The starting design was an 81-residue minibinder that laid its first and third helices across a mostly helical surface of its target, a cystathionine beta-synthase core domain protein from Pirellulaceae.

Target sequence: MRRAPISVAETDTIEEAVEKMSENHLSALPVIDEENCLTGILTVSDMLRMIRDAEQTLQADMAIYDESYLIVDLIRECLGDDAVSSVMSDATVVATQNDSVREVAQMMIKHQLHHVPVVSHDKQLVGIVSATDYVRFVAEMT

Starting binder: MSLVEILKFLVQALFEDIAYDREVYYAENGLPPSESPEEYEQRAYEELIERLEKAESDEEQIQVALEFIKKGMEQIEKLRQ

Co-folded model of the target and the binder:
């Protein structure tokens, strides 16, 4: 769990969010408003689903022309200038500082989530827990 | 970041998710793991890089990345069944 979390705004671009993820070795970023209140979560899974959905939409509408060119242009447009809010998920599953490591892990399994934001009593972002961090911690100990 | 770099990052993160889901799958089915998560990720990454190095243009590199995304998401779906 991180106490000074790295986050993004709804109006940031997806490219800016990916740069932040890459620089910090993260696969999710909590999304906050100007008051540091959690409004959503942006994950690699959200972006992967957007890409798959875009490809499926083009496949259904394909005429004749170079299919790879159309897909590339669509993906370039989506990932380049679109806002975080267009792809992010609602953060309906959140933990508090009082939840144990086990309880958060159970939330991840139950809801098939790889990331759970952590908030304070007044919904201020405190951190985020990832399944990948847990796996790396265990792997490095063995 | 270029589009290729963004997609490559997404594919690498997808490999991490697959490695995790494989560990869950082995545990739920009582199967001994054949390779560690790190070994899987390294092998998958090497395959991605080999394919990207053979590509002759940025467009081909993007198409390679999109192929890995499609295959990887299908693999995750199968592991979660």
């Amino acid at each position: 769990m991180r106490r000074a979390p790295i986050s993004v705004a709804e109006t940031d671009t997806i490219e800016e969010a990916v740069e932040k993820m890459s620089e910090n070795h993260l696969s999710a970023l909590p999304v906050i408003d100007e008051e540091n209140c959690l409004t959503g979560i942006l994950t690699v899974s959200d972006m992967l689903r957007m890409i798959r959905d875009a490809e499926q939409t083009l496949q259904a509408d394909m005429a004749i022309y170079d299919e790879s060119y159309l897909i590339v242009d669509l993906i370039r447009e989506c990932l380049g200038d679109d806002a975080v809010s267009s792809v992010m998920s609602d953060a309906t599953v959140v933990a508090t500082q009082n939840d144990s490591v086990r309880e958060v892990a159970q939330m991840m399994i139950k809801h098939q989530l790889h990331h759970v934001p952590v908030v304070s009593h007044d919904k201020q972002l405190v951190g985020i827990v990832s399944a990948t961090d847990y796996v790396r911690f265990v792997a490095e100990m063995t | 970041m270029s589009l290729v770099e963004i997609l490559k990052f997404l594919v690498q993160a997808l490999f991490e998710d697959i490695a995790y889901d494989r560990e869950v799958y082995y545990a739920e089915n009582g199967l001994p793991p054949s390779e560690s998560p790190e070994e899987y990720e390294q092998r998958a990454y090497e395959e991605l890089i080999e394919r990207l190095e053979k590509a002759e243009s940025d467009e081909e590199q993007i198409q390679v990345a999109l192929e890995f995304i499609k295959k990887g998401m299908e693999q995750i779906e199968k592991l979660r069944q």

Along binder helix 1, I6, F9, L10, A13 and L14 covered a nonpolar strip formed by target V18, M21, V44, M47 and L48, while binder D17 and Y20 reached target H114. From helix 3, I62 rested on target V72, and I69 and M73 gathered around target L48. Mutations were tried on the working design, meaning the best one found up to that point. All structures and effects described here were computed from predicted interfaces, and none was measured.

The first candidate, I69→L, was disfavored by the calculation. Isoleucine at this helix 3 position touched both L48 and I51 of the target, whereas leucine kept only L48. The two side chains are equal in size, so the placement of the branch probably mattered.

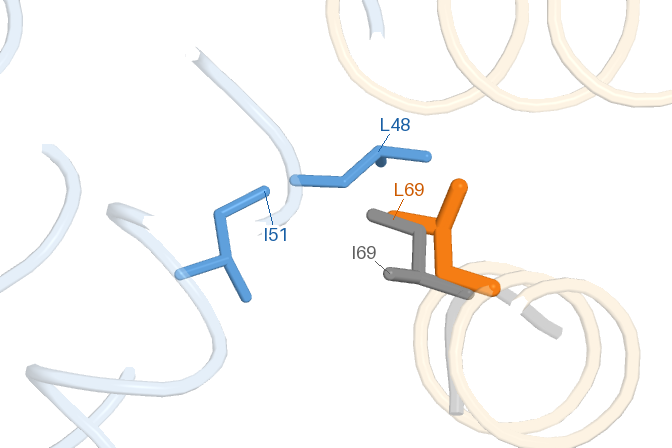
I69→L beside target L48 and I51, with the old side chain in gray, the new one in orange and target residues in blue. These views use one predicted model apiece and draw its polar contacts as dashes; a bond that most other predictions lack is treated as absent in the text.

With D17→N, predicted affinity was higher, and this became the working design. The aspartate on helix 1 had hydrogen-bonded to target H114. Asparagine bonded to target S45 instead while still resting against H114, and binder D21 took up a hydrogen bond to that histidine. An amide can both donate and accept hydrogen bonds, which may have helped the binder engage both polar partners. Binder V24 and P37 also gained contacts with target I109 and V135, respectively.

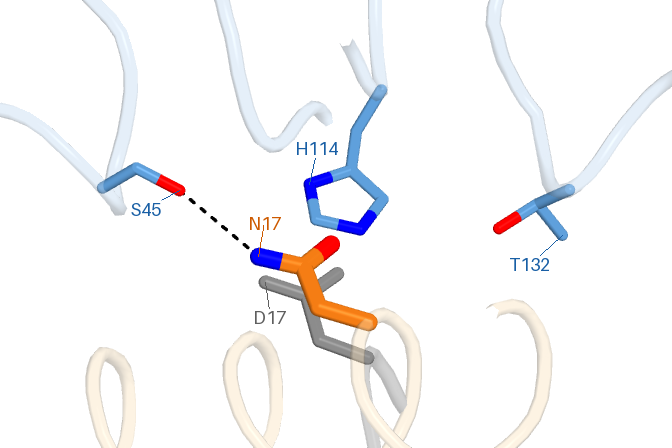
D17→N with target S45, H114 and T132.

I62→V left the score about level and was not kept. Valine reached target V72 from helix 3 just as isoleucine had, suggesting that the extra carbon contributed little.

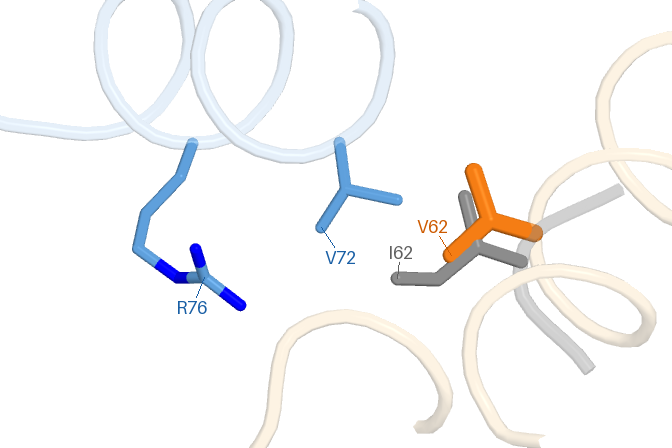
I62→V next to target V72 and R76.

L10→V was far inferior by the score. Leucine had extended from helix 1 to target V44 and M47; valine touched V44 and L48 but no longer M47. More distant contacts with target I109 and V135 disappeared too. This nonpolar patch seems to need leucine's reach, and valine is also less comfortable in a helix.

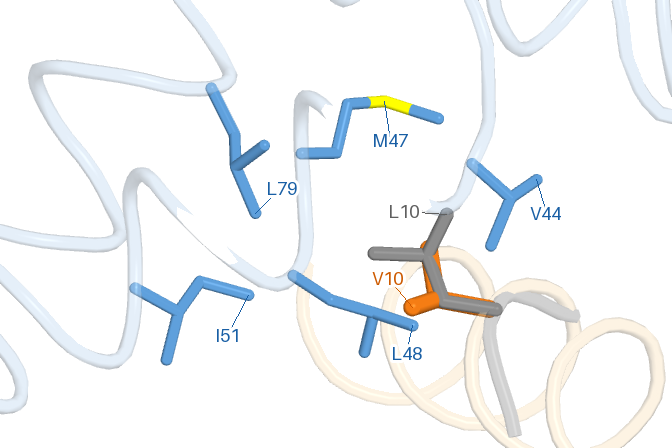
L10→V among target V44, M47, L48, I51 and L79.

The calculation disfavored the triple mutation M1→Q/D21→Y/R80→S. At the binder's N-terminus, M1 had lain against target E19 and S22. D21 on helix 1 had bonded to target H114, and R80 on helix 3 to the backbone of target Q112. None of the replacements held a steady contact, and binder N17 lost both its partners. Some new packing near the start of helix 1 apparently did not compensate, though no single mutation can be blamed.

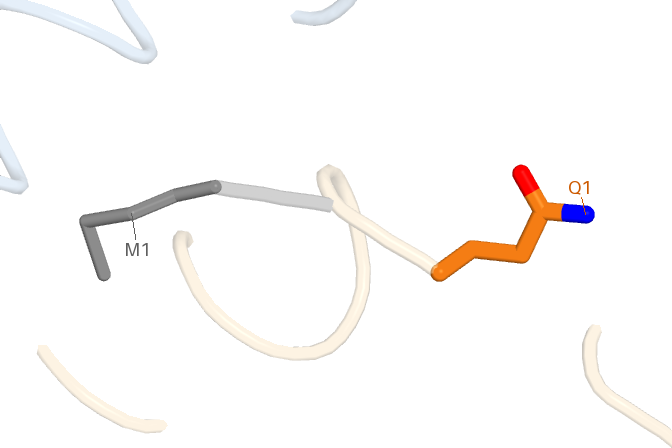
M1→Q, with the old binder laid onto the new pose and no target residue near enough to draw.

R80→N on its own made little difference to predicted affinity, so arginine stayed. Asparagine still touched target Q112 but gave up the hydrogen bond to its backbone, which suggests that the bond was dispensable.

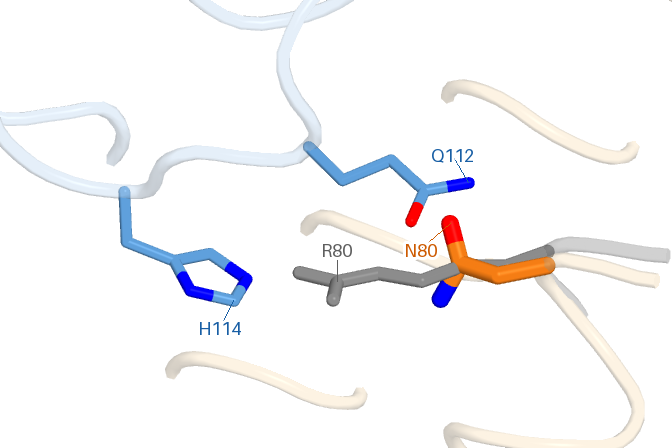
R80→N near target Q112 and H114.

M1→H/L3→F/L10→F was expected to hurt badly. The binder settled into a different pose, in which position 10 left target V44 and M47 for A105, M108, I109, A131 and Y134. Binder H1 also moved to target I109, and F3 lost the contact that leucine had made with target R76. The aromatic rings may have been too bulky for the original fit, but their separate effects are unknown.

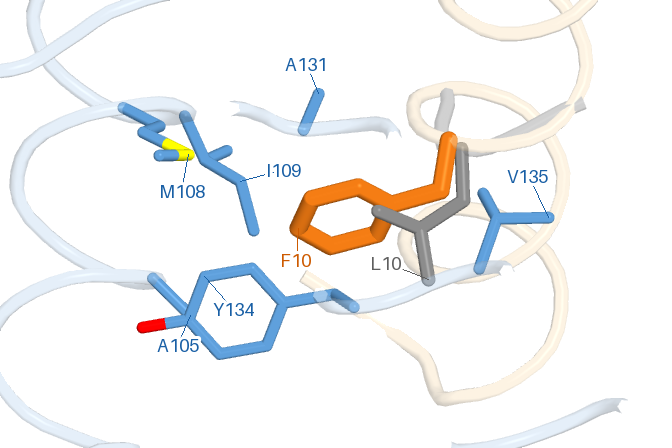
L10→F with target A105, M108, I109, A131 and Y134, the old binder laid onto the new pose.

Predicted affinity was lower for L7→F/D21→Q/I69→T. On helix 1, L7 had only grazed target I51, while phenylalanine met L48, I51, I75 and L79. Against that gain, the smaller, more polar T69 lost target I51, Q21 lost the bond to target H114, and binder N17 again let go of target S45 and H114. The added nonpolar contact seems not to have repaid those losses.

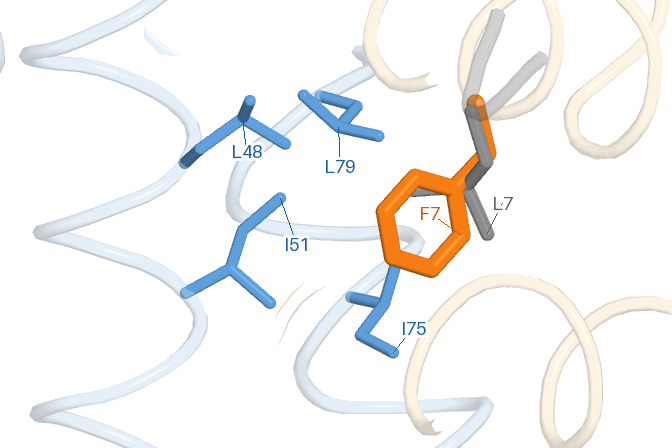
L7→F amid target L48, I51, I75 and L79.

The charge reversal E77→R was strongly disfavored. Glutamate on helix 3 had formed a salt bridge with target R52, and arginine found no stable partner. Replacing an attraction with a positive charge near another positive charge is the likely cause, and as a lone mutation this is good evidence for an acid at 77.

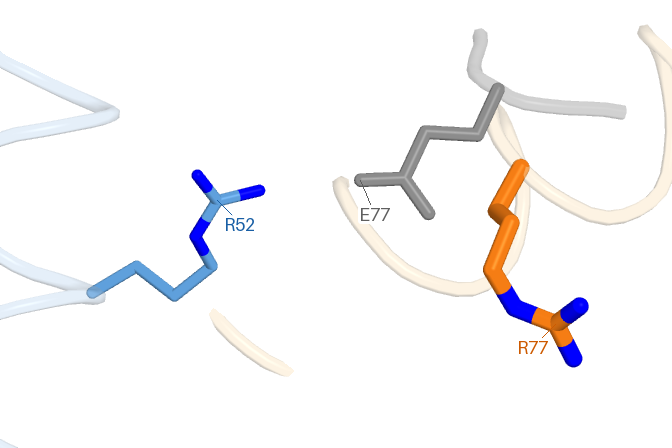
E77→R and target R52.

D21→K/E28→Q/M73→W came out far inferior by the score. Tryptophan on helix 3 kept target L48 and R52 and added a hydrogen bond to the L48 backbone, but lost R49. On helix 1, Q28 gave up a faint contact with target I109, and K21 made no bond to target H114, from which binder N17 and Y20 also withdrew. Disruption around that histidine is a plausible cause, although tryptophan's bulk may have contributed.

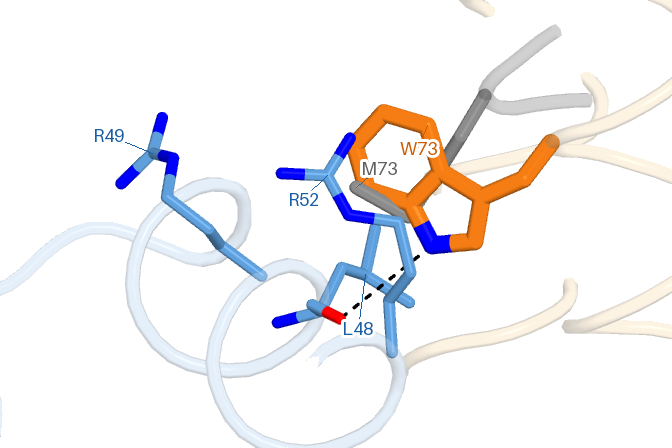
M73→W against target L48, R49 and R52.

The calculation was essentially indifferent to M73→L, which was not adopted. Leucine covered the same target residues, L48, R49 and R52, though binder L10 slipped off target M47. Either medium-sized nonpolar side chain appears to serve at 73.

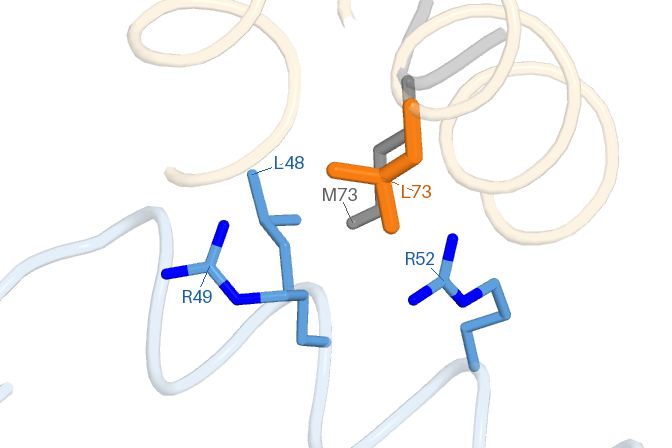
M73→L against target L48, R49 and R52.

A13→G/Y20→V/Q63→M was expected to help, and all three mutations joined D17→N in the working design. On helix 1, valine kept tyrosine's contacts with target H114, A131 and V135 and added T132, while glycine retained little of alanine's contact with target V44. On helix 3, glutamine had only brushed target S68 and I71, whereas methionine settled against I71. A compact side chain at 20 and a nonpolar one at 63 may both fit better, but no mutation was tested alone, and the glycine could have been a passenger.

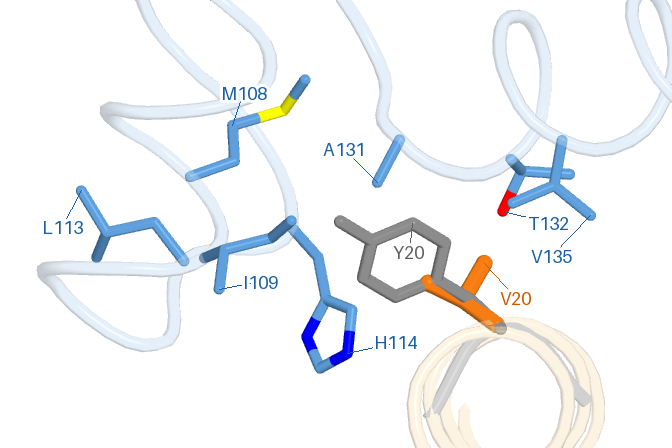
Y20→V with nearby target residues, including H114, A131, T132 and V135.

P33→L was neutral by the score and was left behind. Neither side chain at this binder loop position made lasting contact with the target.

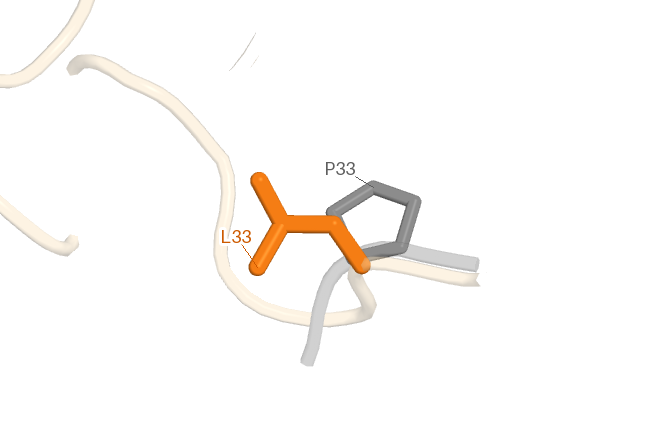
P33→L, with no target residue close enough to draw.

For L7→D/E16→D/E59→D, predicted affinity was much lower. The binder could not be placed reliably, so only the old contacts offer clues. L7 had sat loosely by target I51, I75 and L79, and E16, also on helix 1, had skimmed target S27, T132 and R136. E59 on helix 3 had hydrogen-bonded to target S68. A charge beside the nonpolar patch may have been costly, and the shortened acids may have fallen short of their partners.

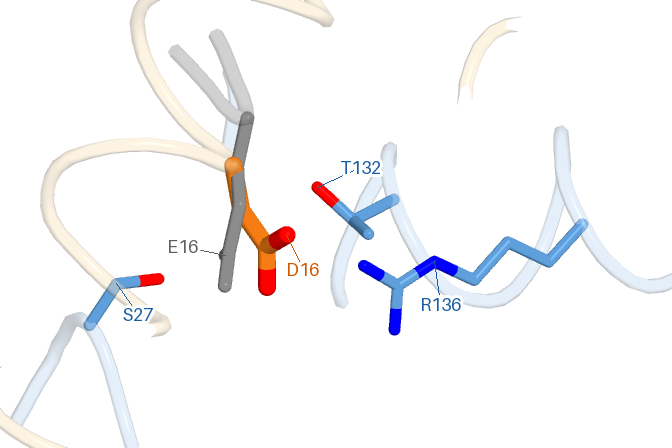
E16→D near target S27, T132 and R136, with the variant laid onto the earlier design's pose.

L7→N/E16→K/E23→R was heavily disfavored by the calculation, again with no trustworthy pose. Position 7 turned polar, and two helix 1 acids became positive: E16, which had been near target R136, and E23, which had rested on target V135. Repulsion from R136 and the loss of a nonpolar side chain are both possible explanations.

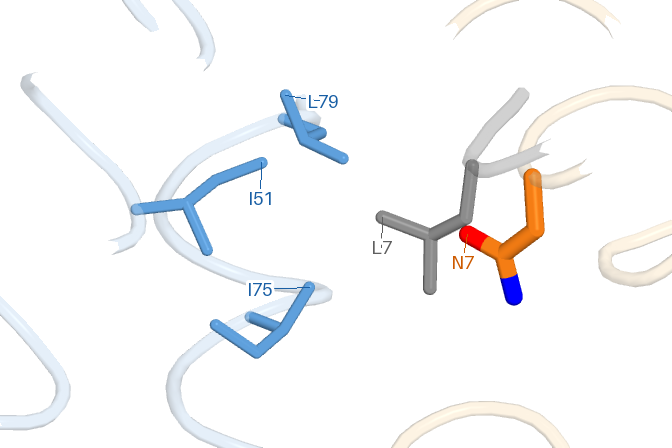
L7→N near target I51, I75 and L79, with the variant laid onto the earlier design's pose.

Predicted affinity hardly moved with K70→R, and lysine was retained. The swap preserved the charge at a helix 3 position where neither residue steadily engaged the target.

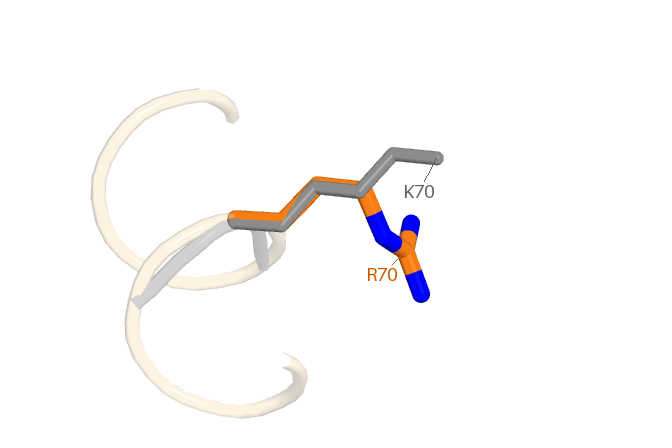
K70→R, with no target residue within drawing distance.

I6→P/L14→K/E16→A was expected to hurt severely, and it yielded no dependable complex. Binder I6 had covered target V18, L14 had covered target L48, and E16 had made only light contacts. Proline tends to break helices, and lysine would bring a charge onto the nonpolar strip, so either could have unseated helix 1.

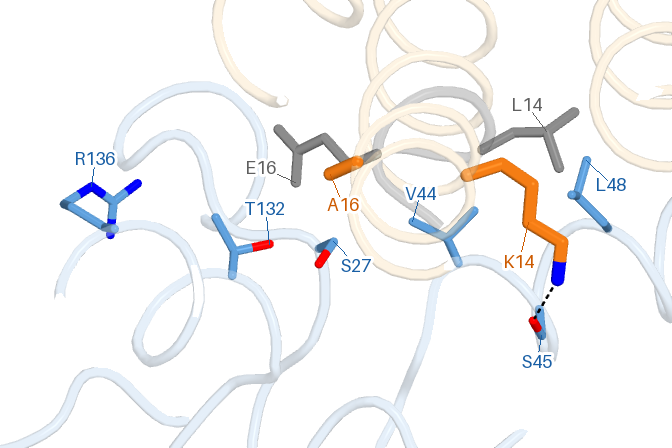
L14→K and E16→A near target S27, V44, S45, L48, T132 and R136, with the variant laid onto the earlier design's pose.

The best design overall carried A13→G/D17→N/Y20→V/Q63→M. It was far superior to the start by the score, and its interface was predicted with confidence.

Final binder: MSLVEILKFLVQGLFENIAVDREVYYAENGLPPSESPEEYEQRAYEELIERLEKAESDEEQIMVALEFIKKGMEQIEKLRQ

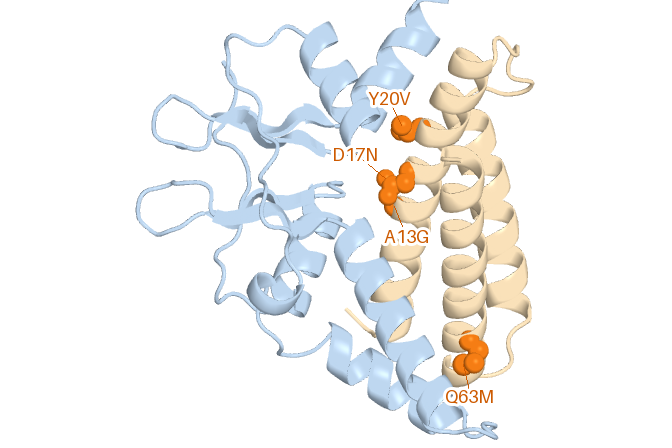
The whole final complex, with the target in pale blue, the binder in pale orange and side chains that differ from the start as orange spheres.

Against this target, the predictions favor a nonpolar face on binder helix 1, with I6, F9, L10 and L14 covering target V18, M21, V44, M47 and L48. Leucine at 10 has the most direct support. On helix 3 they favor isoleucine at 69 to span target L48 and I51, and accept isoleucine or valine at 62 and methionine or leucine at 73. Binder V20 and M63 were favored as part of a group with G13.

Around that core, the predictions favor an acid at binder 77 facing target R52, and asparagine at 17 for target S45. Binder D21 also looks worth keeping for target H114, since every candidate that replaced it lost the N17 contacts as well, though each carried other mutations. The clearest things to avoid are valine at 10 and a positive charge at 77. Evidence from combined mutations also cautions against aromatic rings at 3 and 10, polar or charged residues at 7 and 14, positive charges near target R136, and proline within helix 1.